User: The target is an AsnC family protein from Pelagimonas varians.

Target sequence: MTCLFVQIQCRPGTTYKVADEIALREFHSELYSTSGQYELLMKLYVPEDEDVGKYINAKLMDIDGIERTFTTLTFKAF

Starting nanobody sequence: QVQLQESGGGLVAAGGSLRLSCAASGNFYSIPKMGWYRQAPGKERELVASINSRGITEYADSVKGRFTISRDNAKNTVYLAMASLKPEDTAVYYCAARVQLTDPSSYREIRFEEYWGQGTQVTVSS

Predicted structure:
């Protein structure tokens, strides 16, 4: 399993609806509302034999309100 | 850039039927959601029906049982079959699409935008 962080930019007024949908689908490990340029920060684990981009896209593409995501890979936990 | 082309509007008697079509073209990776909105004179634009890439649909209460949305993914086209039409269905009908612009193989950023058609007039006479 590869640990990833995804920042999610939401259309104004949709942040809690997007968060509720992610929570309902239960593919994340942690989900936070955040200050700054993005509304949500999601931590998730991707199977090592999966394409990271396709995996994330399949989980998020049908969630209304998401405008943009930025994905940060992790290499080592300390 | 993405373009939506609507067709199939017109004048029909009450109780009649129409079928709207909307085809998407341009540069995009996928279309997660397509739908129809309508706007009557002096009223706000409202959702009529939508359908996502998995075939899950949503309908306004005022059209349930009378309208059916469907899509042909190979043609990037959405359809609205309208039956039992009423004078209150008279409006300009707009196609809308939520489009994914980015190829997910570039995992760093995924980006979506909304696009609208020019509208097609539907008029239901008494």
């Amino acid at each position: 399993m590869t640990c990833l962080f995804v920042q999610i930019q939401c259309r104004p007024g949709t942040t809690y609806k997007v968060a509720d949908e992610i929570a309902l689908r239960e593919f994340h490990s942690e989900l936070y509302s955040t200050s700054g340029q993005y509304e949500l920060l999601m931590k998730l684990y991707v199977p090592e034999d999966e394409d990271v981009g396709k995996y994330i896209n399949a989980k998020l593409m049908d969630i209304d309100g998401i405008e943009r995501t930025f994905t940060t890979l992790t290499f080592k936990a300390f | 850039q993405v373009q939506l082309q609507e067709s199939g509007g017109g004048l029909v008697a009450a109780g009649g039927s129409l079928r709207l079509s909307c085809a998407a073209s341009g540069n995009f990776y996928s279309i997660p959601k397509m739908g129809w909105y309508r706007q009557a004179p002096g009223k706000e634009r409202e959702l009529v029906a939508s359908i996502n890439s998995r075939g899950i649909t949503e309908y306004a209460d005022s059209v349930k049982g009378r309208f059916t949305i469907s899509r042909d993914n190979a043609k990037n086209t959405v359809y609205l079959a309208m039956a039992s039409l009423k004078p209150e269905d008279t409006a300009v009908y707009y196609c809308a699409a939520r489009v994914q612009l980015t190829d997910p193989s570039s995992y760093r950023e995924i980006r979506f935008e909304e696009y609208w058609g020019q509208g097609t007039q539907v008029t239901v006479s008494s």

Expert: All structures and outcomes here come from a prediction model, with no binding measured.

User: The first trial changes the binder by Y29L/P32D/N52K/R54Y. Y29 has no consistent contact, P32 rests on target M61, N52 grazes target D62, and R54 forms a salt bridge with that aspartate. Would you expect a stronger or weaker binder?

Expert: Much weaker, by prediction, so the starting design remains the parent sequence. The model cannot place this variant reliably. Losing the CDR2 salt bridge and putting a CDR1 charge beside a methionine could both hurt, but their effects cannot be separated.

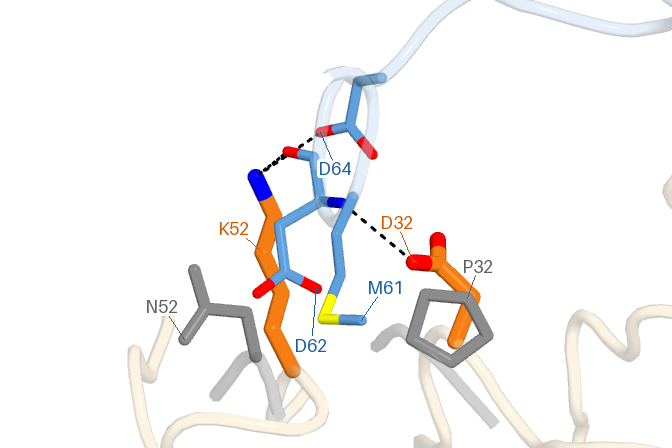
N52K and P32D near target M61, D62 and D64, with old side chains gray, new ones orange and target residues blue. Here and below, any dashes link polar atoms that lie close in one sampled model; the description keeps to bonds found in a majority of the models.

User: Next is R54K/R98I. Binder R54 pairs with target D62, while R98 in CDR3 hydrogen-bonds to the target backbone at I63 and I66. Is the predicted effect on affinity positive, negative or null?

Expert: Negative, and the parent sequence stays. K54 keeps the salt bridge, but I98 only brushes target R11, and binder E114 loses its salt bridge to that arginine. The likelier cause is R98I, since a hydrocarbon side chain cannot donate hydrogen bonds.

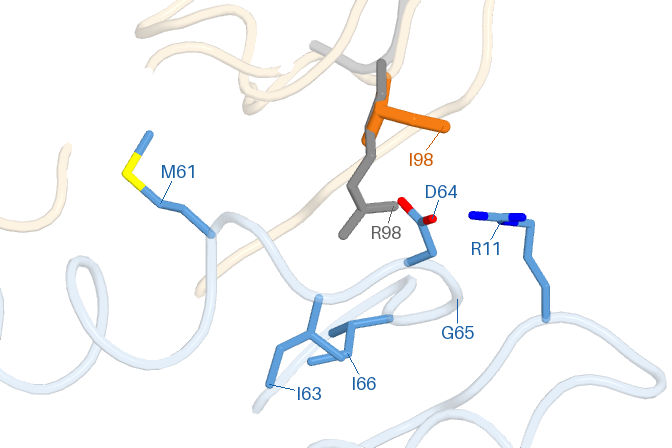
R98I with target R11, I63, D64 and I66.

User: In E58K/R108E, binder E58 in CDR2 has no stable contact, and R108 in CDR3 bonds backbone to backbone with target T71. Is modelled binding increased, decreased or unchanged?

Expert: Increased, and this becomes the parent sequence. E108 keeps the backbone bond. Binder P104 and S106 gain backbone hydrogen bonds to target N57, while I110 gains packing on target I56 and gives up a hydrogen bond to target T69. K58 still has no stable contact. CDR3 may sit better, though the contacts do not show which change is responsible.

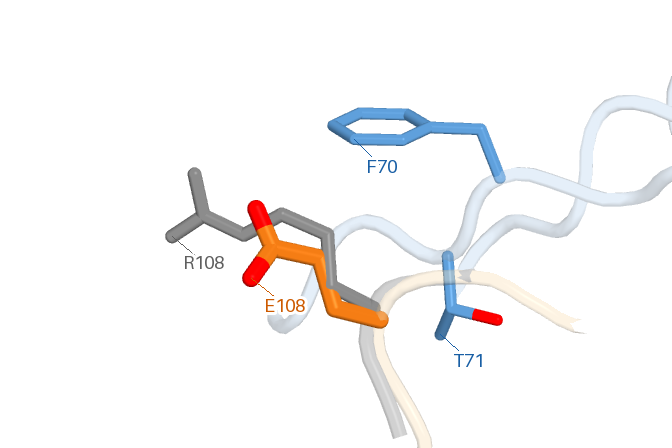
R108E beside target F70 and T71.

User: Consider R98N/S105F/S106N/E109K, all in CDR3. R98 bonds to target I63 and I66, S105 skims target D51, G53 and K54, S106 bonds to target N57, and E109 forms a salt bridge with target R68. Would this be expected to disrupt binding?

Expert: Yes, severely, and the changes are dropped. No dependable binding arrangement emerges. Plausibly, lysine repels target R68, and asparagine is too short to reach the backbone that R98 holds.

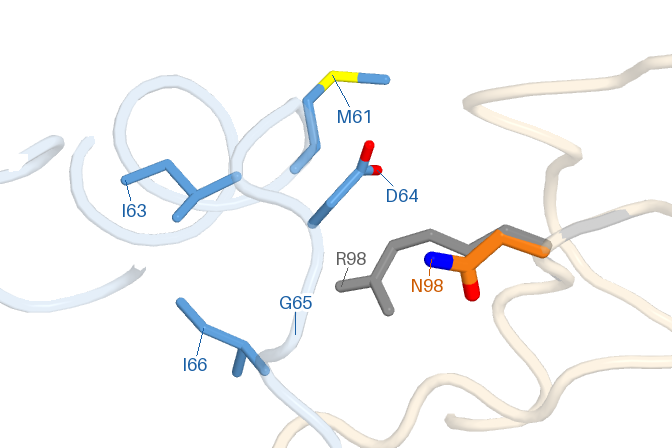
R98N, overlaid on the parent's pose, near target I63, D64 and I66.

User: Binder S30 in CDR1 lacks a steady contact, and S105 only skims target D51, G53 and K54. Suppose I say S30R/S105N is predicted to impair recognition. True?

Expert: Not true; predicted recognition improves, and both changes join the parent sequence. R30 lies against target M61, and N105 against target K54. The longer side chains probably reach helix surface that the serines largely miss.

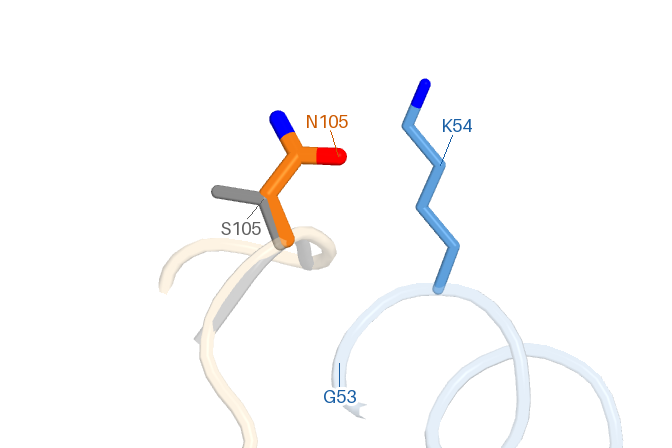
S105N beside target G53 and K54.

User: Binder P104 packs against target N57 and bonds to it through the backbone, while N105 leans on target K54. Tell me plainly whether P104H/N105W helps or harms predicted binding.

Expert: It harms it greatly, so the parent sequence stands. H104 touches target K54 and N57, but its backbone bond moves to the lysine. W105 merely grazes target D51, and binder R98 gains a bond to the backbone of target M61. The loop may need proline's rigidity, or may accommodate large rings poorly.

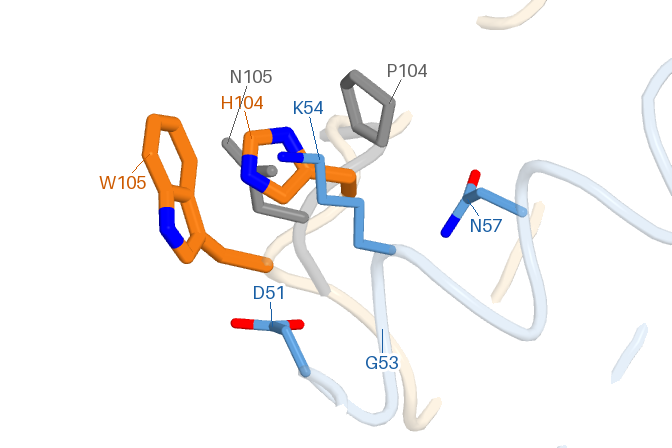
P104H and N105W with target D51, K54 and N57.

User: Binder D103 lightly touches target N57. F112 packs against target M61 and I66 and pairs backbones with target E67. Would D103L/F112I give a stronger or weaker binder in the model?

Expert: A far weaker one, and it is set aside. L103 has no steady contact. I112 keeps the backbone pairing but packs on target E67 instead. Despite some new contacts elsewhere, R98 loses its bonds to the target backbone, and P104 its bond to target N57. The aromatic ring likely fills a hydrophobic patch that isoleucine cannot span.

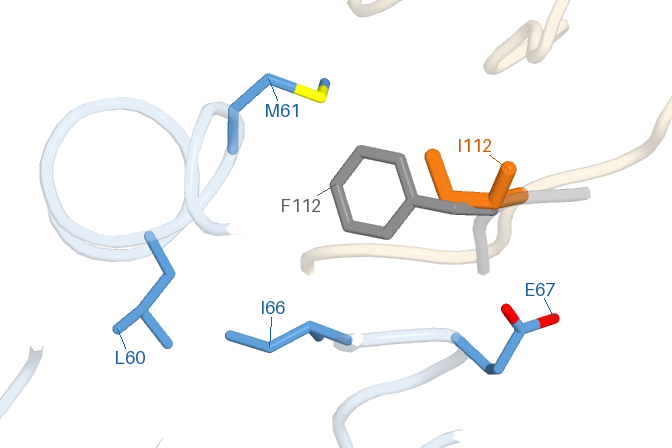
F112I with target L60, M61, I66 and E67.

User: P104L/E108R replaces the binder proline on target N57 and restores arginine where the backbone pairs with target T71. Is the computed effect on affinity positive, negative or null?

Expert: Strongly negative, and neither change is kept. The model finds no convincing placement. Removing proline may loosen the loop, and the reversal may undo part of the earlier gain.

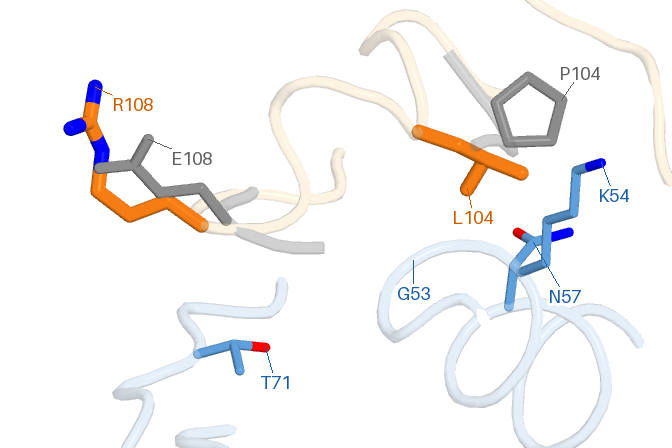
P104L and E108R with target K54, N57 and T71.

User: Take N52F/D103M/P104N/Y107F. Binder N52 grazes target D62, D103 grazes target N57, and P104 bonds to that asparagine. Y107 lies against target V52, T71 and L73, with a backbone bond to the threonine. Would modelled binding be disrupted?

Expert: Yes, badly, leaving the parent sequence unchanged. With no trustworthy pose, contacts cannot explain the loss. Proline's removal is again a suspect, and the role of the tyrosine hydroxyl remains unresolved.

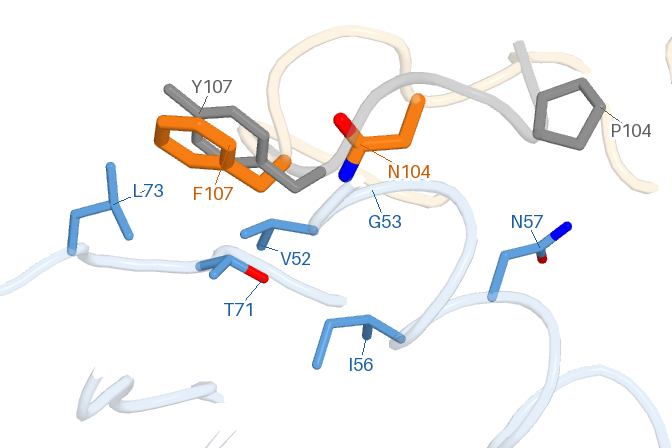
Y107F and P104N with target V52, N57, T71 and L73.

User: Binder S106 bonds to target N57. I110 packs against target I56 and N57 and pairs backbones with target T69. Is it true that S106T/I110L impairs predicted recognition?

Expert: True, by a wide margin, so both are discarded. L110 retains those contacts and adds a hydrogen bond, but T106 disengages, P104 loses its bond to target N57, and N105 leaves target K54. Even conservative changes in branching can apparently shift the neighbouring loop.

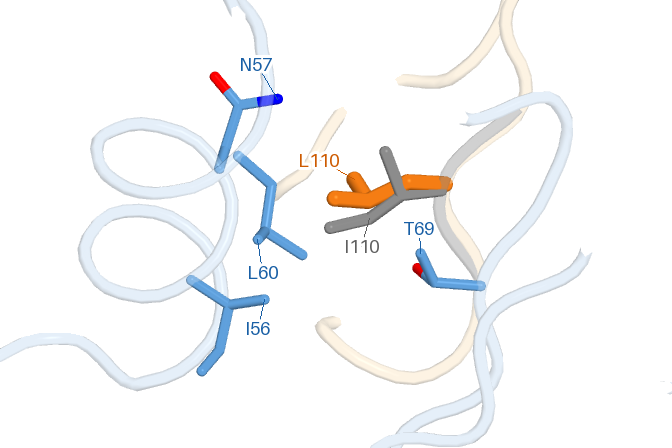
I110L among target I56, N57, L60 and T69.

User: Now N52Y/N105D/I110G/F112I. Binder N52 brushes target D62, N105 meets target K54, I110 covers target I56 and N57, and F112 covers target M61 and I66. Classify expected binding as increased, decreased or unchanged.

Expert: Sharply decreased, and the parent sequence holds. The variant has no reliable docked position. Removing one hydrophobic side chain and shrinking another probably strips much of the interface's core.

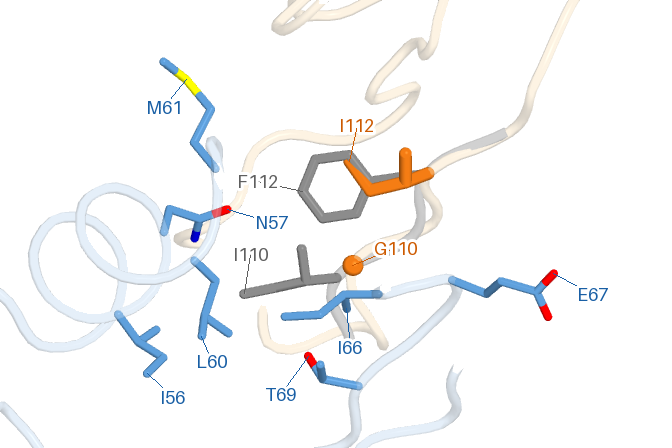
I110G and F112I, overlaid on the parent's pose, with target I56, N57, M61 and I66.

User: Binder Y107 spans target V52, T71 and L73, and I110 sits on target I56 and N57. Would Y107I/I110H disrupt binding in the prediction?

Expert: Yes, heavily, and it is not carried forward. Both positions keep their backbone bonds, but I107 packs only on target L73, and H110 loses target I56 while bonding to the backbone of target G53. Binder R30 and P104 lose contacts too. A new polar bond seems a poor trade for hydrophobic coverage.

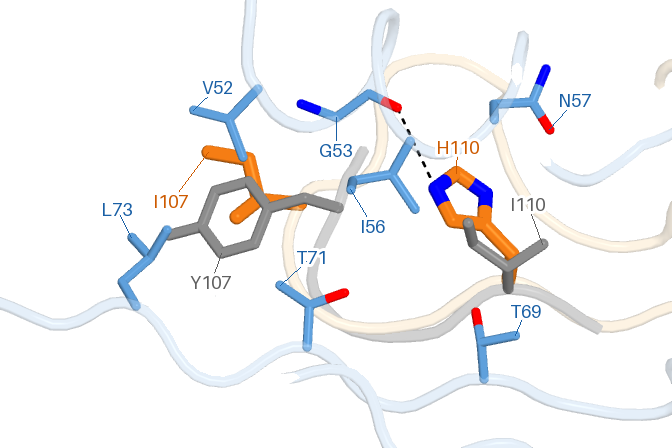
Y107I and I110H with target V52, G53, I56 and L73.

User: Binder P104 holds target N57, while E109 packs on target R68 and F70 and pairs with the arginine's charge. P104L/E109P would impair modelled recognition: true?

Expert: True, and greatly, so the parent sequence is retained. No credible complex is predicted. Proline at 109 removes the charge and may distort the stretch that pairs with the target strand, though P104L could also be responsible.

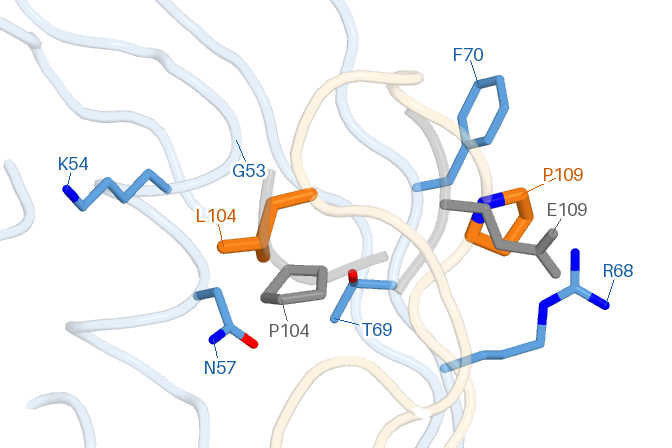
P104L and E109P with target N57, R68 and F70.

User: In P32V/S53L/T102S/E113K, binder P32 rests on target M61, S53 in CDR2 grazes target M61 and D62, and T102 and E113 in CDR3 have no lasting contact. Does this help or harm predicted binding?

Expert: It helps, and all four enter the parent sequence. L53 now packs on target M61 as binder V32 and R30 draw back. Binder R54 adds packing on target D62 and a bond to the backbone of target A58, while K33 and P104 lose some packing. S102 and K113 make no steady contact. Leucine plausibly suits the nonpolar methionine, but no variant isolates it.

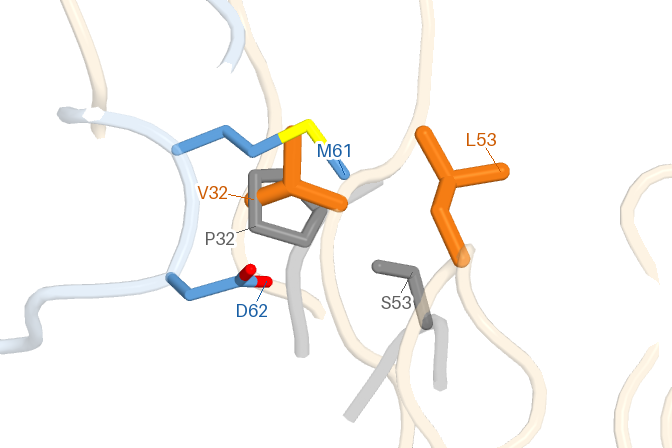
P32V and S53L beside target M61 and D62.

User: Binder D103 just reaches target N57, and I110 packs on target I56 and N57. With D103G/I110L, would you predict a stronger or weaker binder?

Expert: Much weaker, so neither is adopted. G103 still grazes target N57, but L110 loses target I56, P104 loses its backbone bond, and binder R54 loses its new contacts. Both trials containing I110L fare poorly, suggesting that isoleucine's shape matters, although each includes another change.

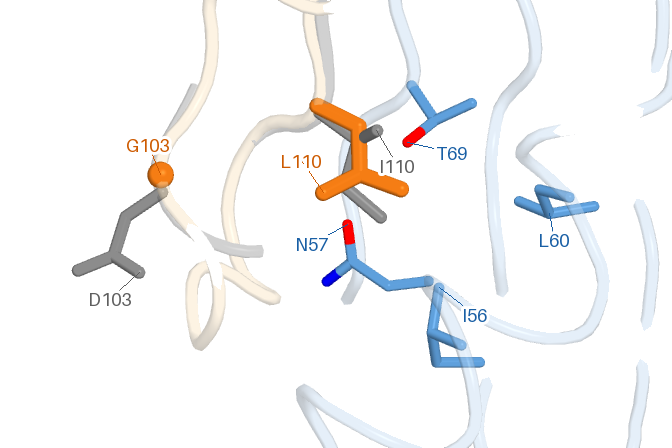
I110L and D103G with target I56, N57 and T69.

User: What about N52I/R98K/S106G/E108D? Binder N52 brushes target D62, and R98 bonds to target I63 and I66 and now pairs with target D64. S106 and E108 make backbone bonds to target N57 and T71, respectively. Is the expected effect on affinity positive, negative or null?

Expert: Very negative, and the parent sequence stays. The model gives no reliable pose. Lysine may fail to reproduce arginine's hydrogen bonds, and glycine may make the loop too flexible.

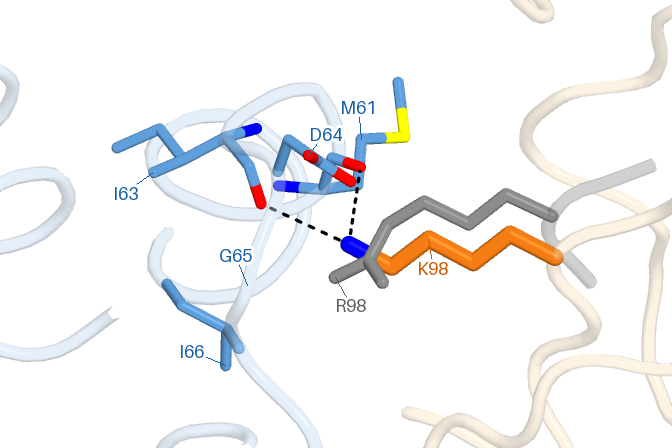
R98K near target I63, D64 and I66.

User: Which design is best overall?

Expert: The one carrying S30R/P32V/S53L/E58K/T102S/S105N/R108E/E113K. It is predicted to bind far better than the start, with a confidently modelled interface.

Final sequence: QVQLQESGGGLVAAGGSLRLSCAASGNFYRIVKMGWYRQAPGKERELVASINLRGITKYADSVKGRFTISRDNAKNTVYLAMASLKPEDTAVYYCAARVQLSDPNSYEEIRFKEYWGQGTQVTVSS

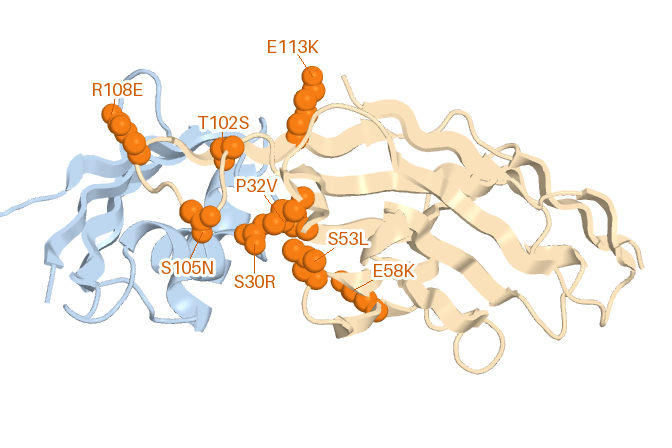
The final complex, with the target pale blue, the binder pale orange and the changed side chains as orange spheres.

User: What does this target want from a binder?

Expert: The predictions favor a CDR3 whose backbone at 108, 110 and 112 pairs with the target strand at T71, T69 and E67. Nonpolar packing accompanies it: aromatic Y107 on target V52 and L73, beta-branched I110 on target I56, and aromatic F112 on target L60, M61 and I66. Binder P104, N105 and S106 fit against the target helix at K54 and N57, and nonpolar L53 covers target M61.

Around this core, they favor binder R98 for bonding to the target's loop backbone, positive K33 and R54 opposite target D64 and D62, and negative E109 and E114 opposite target R68 and R11.

They disfavor replacing binder P104 or R98, shrinking the aromatics, reshaping I110 or removing the charge of E109. Since every trial combines changes, each of these preferences is an inference.